# Reading a minibinder's interface with glucose-specific enzyme IIA

A histidine, flanked by nonpolar side chains and a second histidine, marks this site on the glucose-specific phosphotransferase enzyme IIA component from Bacillota.

Target sequence: MFSFFKKKEAPVEENKTPVLTAYLSGKVIPIDEVKDEVFSSKALGDGLGIEPEGNVIVAPCAGTVSALMEGSKHAVGLTLSNGAEILIHEGIDTVNMEGEGFKYFVKEGQKVNAGDKLLQFDSEKIKAHGYETTCIFVVTNGDEYPDMKLHTGMDAVQGETVIAEF

Starting minibinder, 83 residues: DEEERRRRRERFKRIIREIYEIMGRLMGEEMAEEFEEDMEEIDDEFEGSDGDSEAFQKFVQELLDVVKRYRKRIREARRRRRR

This is the structural model for those sequences.
């Protein structure tokens, strides 16, 4: 009975406490170890970094694409069902590459599911500019979520390893 | 020495550009104009300094303080819209 099936899905939609998986494979570091004063100070919110082992960033959970950097293409913002606003930012100083080596898979306003491709980057071009490839994750309205837990210090598998819990 | 000062000035400009890209997506037009004025004042003060390591650290901290202040204002503006 399909209504019976719908009722079983209701417990799965407790989106008040989304669980986020790694947007990249690689070493997950605490935000204060990111080599950038803006991010490491938490001026833009609490978060973490991943030292990437791949070149395609995927959505860490379901959400809506709320911000794209059309000129520089180095960052993507998602708004989660609980209202949390996350920013995933590829590299350090990479805004100054003016989009070179970056490609979006999504449009502003697009709904995404966990594992959907968001952004591709060329790590060789980033390194050629002398920039770090660290991919930073911050929750820009994180002060509204005091129970949020961040998990760092491990090697993550993209789409599998839990990095954040609300 | 003078090469290091040049590198610090280039780094400072990159920090400002990054901040503009991120923060500009979060503010309305009026708040963004006010933010830009505050950031430009700090940029001008650093340009007028010796550009040494102490000056760089000081003015980067001032940029970060401005960012924190405006993040708070953005949160307050969002709460007002929910009323």

That histidine is the target's His89, and the binder meets the surface around it with helices 1 and 3. All structures and effects here are computed predictions about the interface, not measurements. Each variant mutates the binder and is compared with the parent, the best design so far.

## The Ala43 loop and the His89 patch

In helix 3, the binder's Lys68 rests against target Ala43. Is Lys68Glu predicted to bind better or worse than the parent?

Result: Far worse; predicted binding drops sharply. The variant cannot be placed reliably on the target. Reversing the charge may be costly near a site with so many acidic residues.

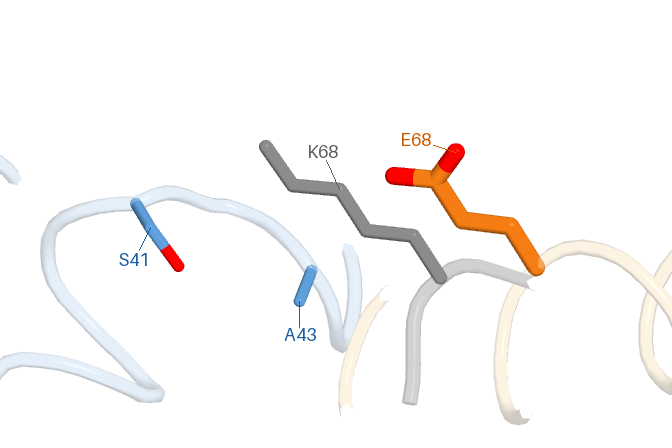
Lys68Glu near target Ser41 and Ala43, with the old side chain gray, the new one orange and target residues blue. Throughout, dashed lines are the polar contacts of just the one model drawn; a bond that most other predictions lack is treated as absent in the text.

In helix 1, the binder's Glu18 hydrogen-bonds to target His74 and His89 and touches Val95. Should we expect an improvement or a regression from Glu18Met?

Result: A regression in modelled binding. Methionine lies instead against target Asp36, Val38 and Phe39. Those contacts apparently cannot replace a carboxylate's hydrogen bonds to the histidines.

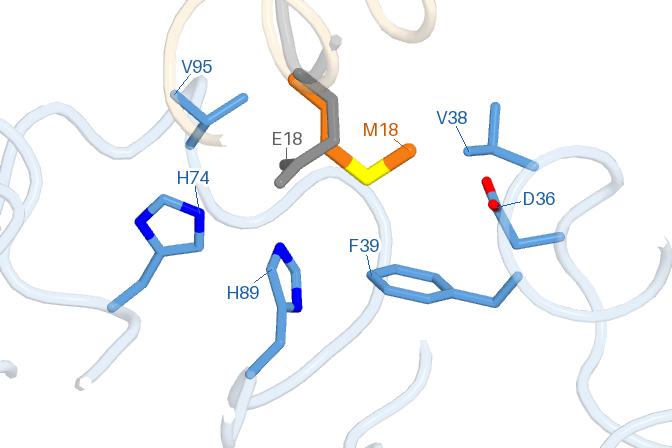
Glu18Met with target Asp36, Val38, Phe39, His74, His89 and Val95.

Further along helix 1, Arg25 leans on target Met69 and forms a salt bridge with Glu108. If your budget covers only predicted gains, does Arg25Pro qualify?

Result: It doesn't; computed binding goes down. Proline makes no lasting target contact and, lacking a backbone amide hydrogen, may also distort the helix.

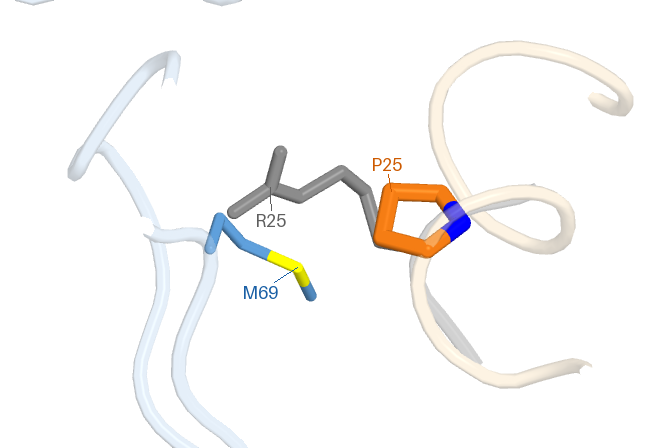
Arg25Pro near target Met69, with the old binder laid onto the new pose.

The parent still has Lys68 against target Ala43. Is the uncharged, aromatic Lys68Tyr expected to be a better binder?

Result: No, it is predicted to be much poorer, again without a dependable binding arrangement. Since glutamate and tyrosine both fail, lysine's positive charge or slender shape may matter, though the Ala43 contact alone doesn't explain so large a loss.

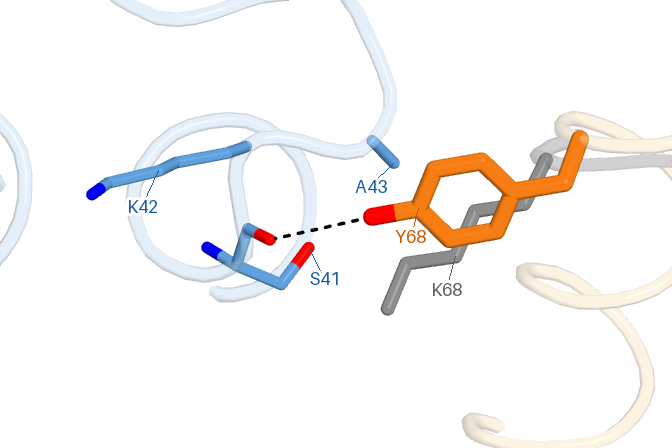
Lys68Tyr with target Ser41, Lys42 and Ala43.

Its neighbour in the binder, Val67, also touches target Ala43. Would you expect Val67Phe to bind better or worse?

Result: Much worse in the prediction, and no trustworthy complex emerges. The ring is probably too large for the space between helix 3 and the target loop.

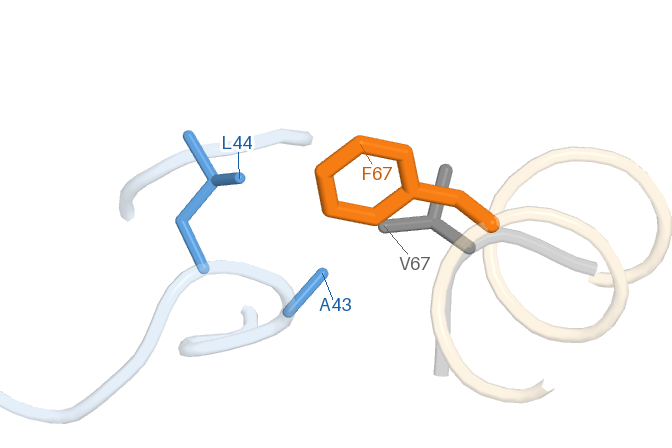
Val67Phe beside target Ala43 and Leu44.

Ile22 in helix 1 sits on a nonpolar patch formed by target Phe39, Leu44 and Leu87. Is Ile22Val a step forward or back in modelled binding?

Result: A step back. Valine keeps Leu44 and Leu87 but misses Phe39, suggesting that the smaller side chain covers the patch less well.

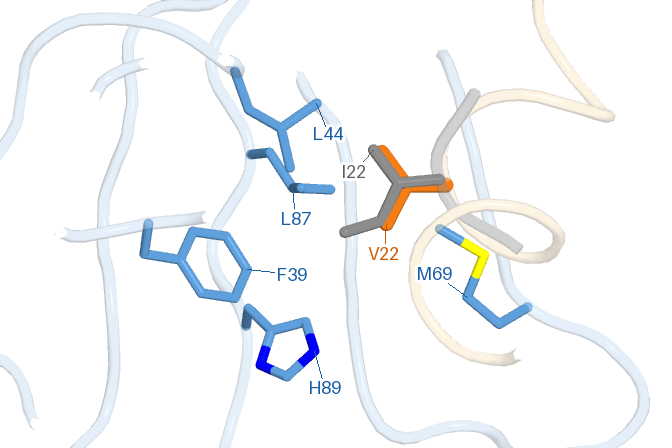
Ile22Val with target Phe39, Leu44, Met69, Leu87 and His89.

## The acidic rim and the histidines

Phe56 in helix 3 only grazes target Glu37. Does Phe56Tyr earn a place on an order limited to predicted gains?

Result: It does; computed binding goes up, and this variant becomes the parent. The added hydroxyl hydrogen-bonds to Glu37, which likely outweighs a lost contact between binder Met23 and target Leu44.

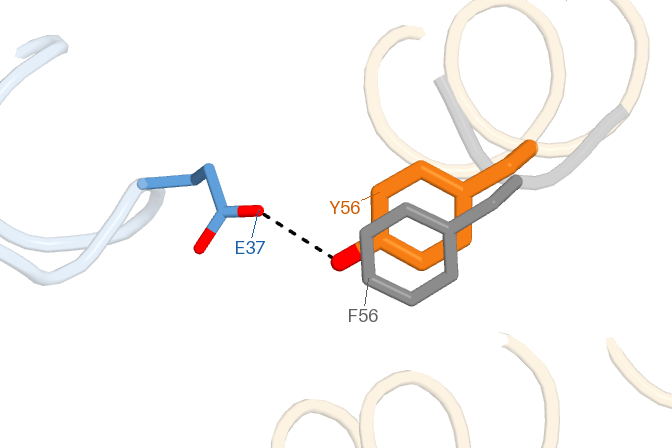
Phe56Tyr beside target Glu37.

In this parent, binder Glu18 touches and hydrogen-bonds to target His89. Does the shorter acid in Glu18Asp make a better binder in the prediction?

Result: Yes, it is predicted to be better, and it becomes the parent. Aspartate hydrogen-bonds to both target His74 and His89 and touches Val95, although binder Ile22 loses target Phe39. Taken with the methionine variant, this suggests that the histidines favor a carboxylate and that the shorter chain places it better.

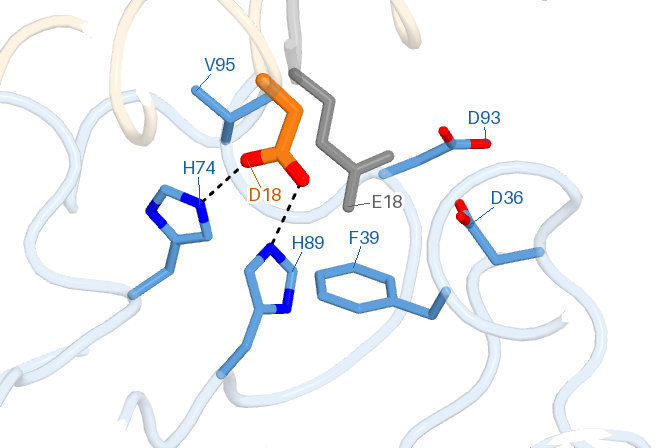
Glu18Asp with target Asp36, Phe39, His74, His89, Asp93 and Val95.

Late in helix 3, Arg78 lies along target Glu85 and forms a salt bridge with it. Does Arg78Trp raise or lower predicted binding?

Result: Predicted binding drops. Tryptophan still touches Glu85 but cannot pair with its charge. A new salt bridge from binder Arg71 to target Asp143 seems insufficient to compensate.

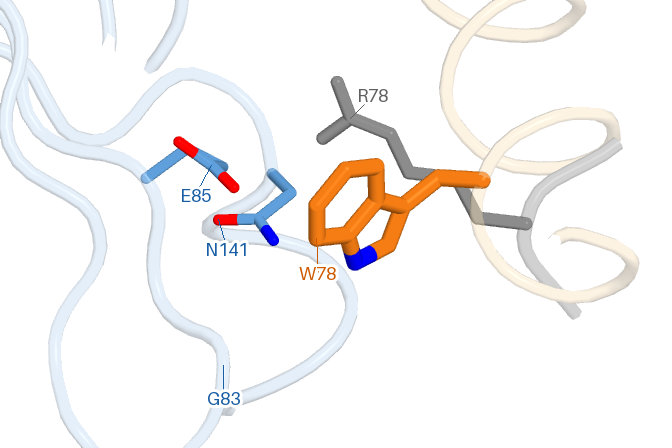
Arg78Trp with target Gly83, Glu85 and Asn141.

Arg17 in helix 1 touches target Val95, hydrogen-bonds to Asn96 and forms a salt bridge with Glu98. Is Arg17Met a computed improvement or a regression?

Result: Neither; predicted binding is on par, and the parent keeps arginine. Methionine retains only the Val95 contact, so the polar links may add little, perhaps because water competes for them.

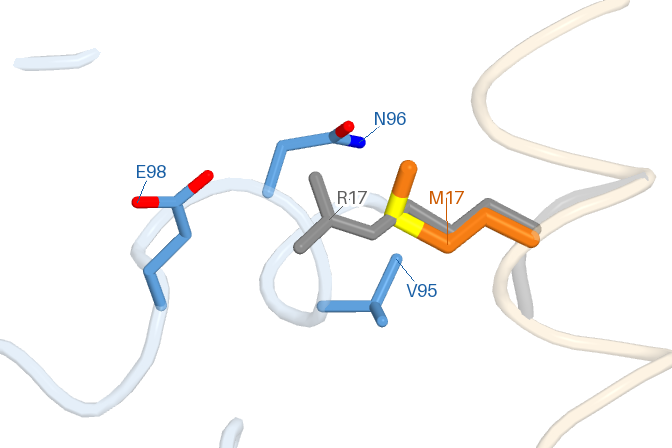
Arg17Met with target Val95, Asn96 and Glu98.

## Around the target's Glu37 and Val38

Leu64 in helix 3 nestles against target Val38 and Ala43. Is Leu64Trp worth paying for, if only predicted gains count?

Result: It isn't; modelled binding falls steeply. Tryptophan adds target Glu37 and Ser41 to those contacts, but binder Arg11 and Arg14 lose contacts with target Asp93, and binder Arg17 leaves target Val95. The bulky ring may shift how the whole binder sits.

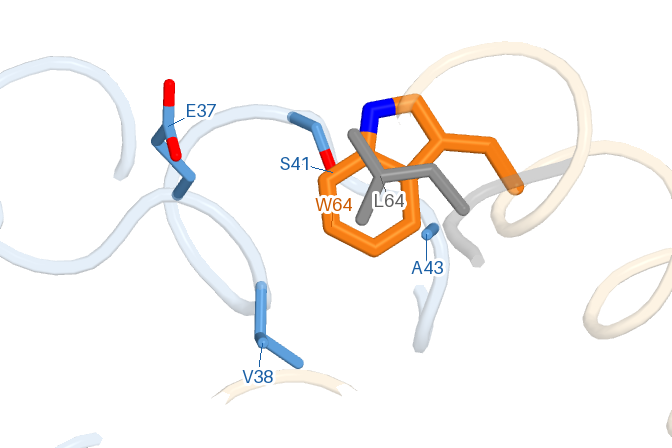
Leu64Trp with target Glu37, Val38, Ser41 and Ala43.

Arg11 in helix 1 forms salt bridges with target Asp36, Glu37 and Asp93. Is Arg11Lys expected to bind better than the parent?

Result: No, they are predicted to be on par, so arginine stays. Lysine loses Glu37 but still pairs with Asp36 and Asp93, suggesting that either positive side chain suits this acidic cluster.

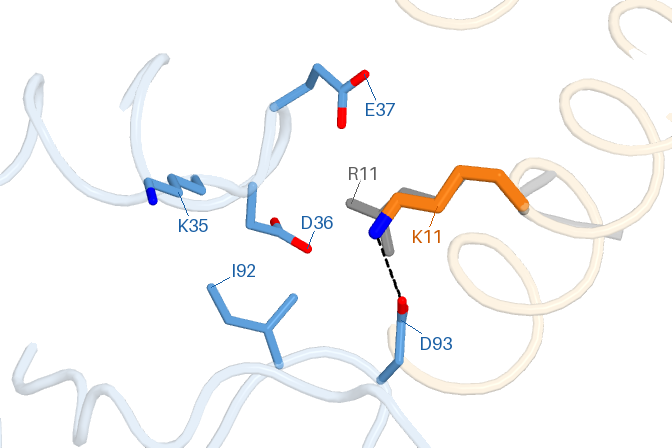
Arg11Lys with target Lys35, Asp36, Glu37, Ile92 and Asp93.

Val60 in helix 3 just brushes target Glu37. Should Val60Ala bind better or worse in the model?

Result: Worse; computed binding drops. Alanine has no persistent target contact. Losing so faint a touch hardly explains the outcome, though valine may also support nearby binder side chains.

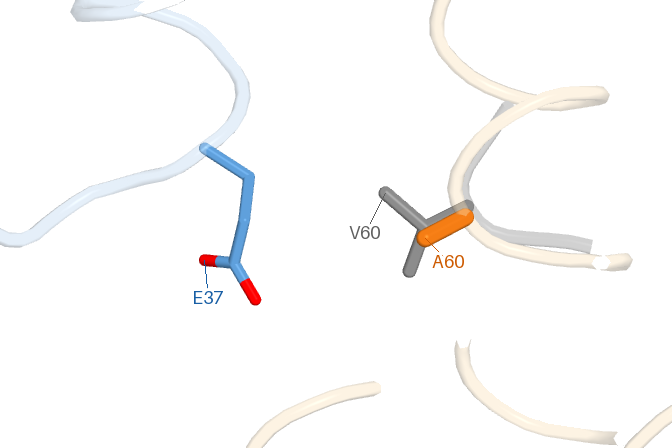
Val60Ala near target Glu37.

Binder Leu64 still meets target Val38 and Ala43. Leu64Ile keeps its size but moves the branch point. Is that a predicted improvement or a regression?

Result: An improvement in modelled binding, and the new parent. Isoleucine keeps those contacts and adds target Ser41, while binder Ile19 leaves target Val38. Its shape probably suits this surface without the crowding that tryptophan may cause.

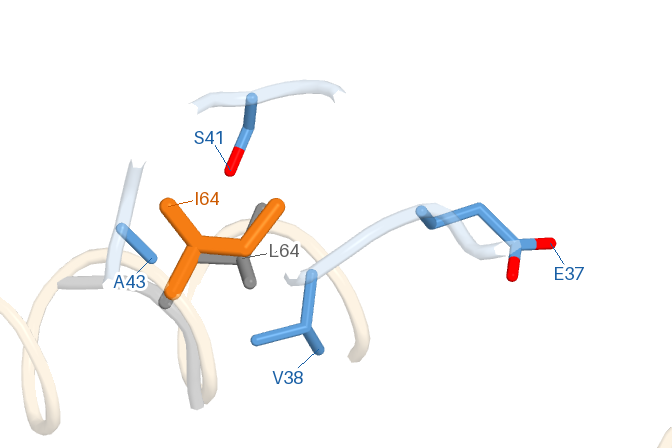
Leu64Ile with target Glu37, Val38, Ser41 and Ala43.

## Helix 1 beside the contact face

The binder's Glu10 has no regular partner on the target. Does Glu10Gly qualify for a budget reserved for predicted gains?

Result: It doesn't; computed binding is flat, and the mutation is left behind. Glycine has no partner either. Binder Arg11 settles against target Asp93 and binder Arg82 pairs with target Glu144, with no evident net benefit.

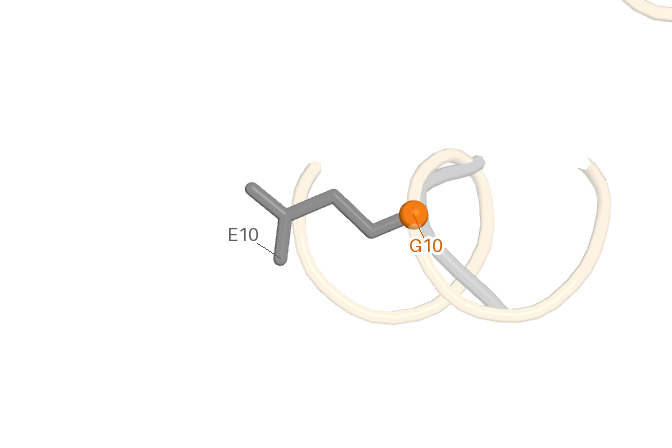
Glu10Gly, with no target residue close enough to be drawn.

The binder's Tyr20 also makes no sustained target contact. Would you tell a colleague to expect a better binder from Tyr20Lys?

Result: No, predicted binding is about the same, and the parent stands. Lysine likewise finds no lasting partner, which probably explains why little changes despite some reshuffling of neighbouring contacts.

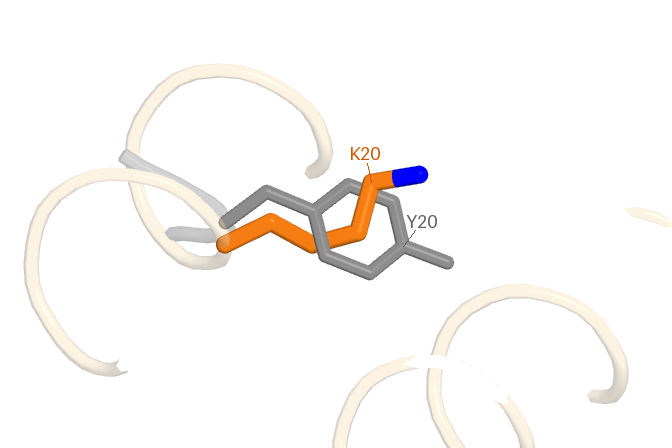
Tyr20Lys, with no target residue near enough to be shown.

## The whole interface

The best design is Glu18Asp/Phe56Tyr/Leu64Ile. Its interface is modelled with confidence, and it is predicted to bind far better than the start.

Final sequence: DEEERRRRRERFKRIIRDIYEIMGRLMGEEMAEEFEEDMEEIDDEFEGSDGDSEAYQKFVQELIDVVKRYRKRIREARRRRRR

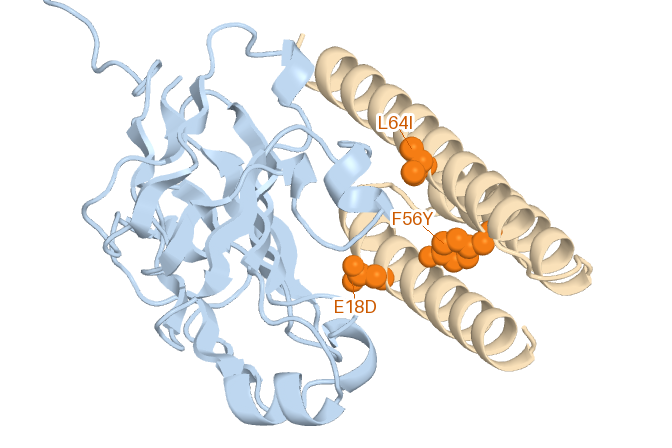
The final complex, with the target pale blue, the binder pale orange and the side chains of Glu18Asp/Phe56Tyr/Leu64Ile as orange spheres.

On helix 1, the predictions favor a carboxylate at position 18, preferably aspartate, facing target His74 and His89. They prefer isoleucine to valine at 22, over target Leu44 and Leu87, and arginine to proline at 25, by target Met69 and Glu108. Binder position 11 accepts arginine or lysine, while 10, 17 and 20 tolerate the mutation tried at each.

On helix 3, they favor tyrosine at 56 to hydrogen-bond with target Glu37, valine at 60, and arginine at 78 opposite target Glu85. Around target Ala43, they favor the binder's compact Ile64 and Val67 together with Lys68. The changes to avoid most are those with the largest predicted losses: an aromatic ring at binder position 64, 67 or 68, or an acid at 68.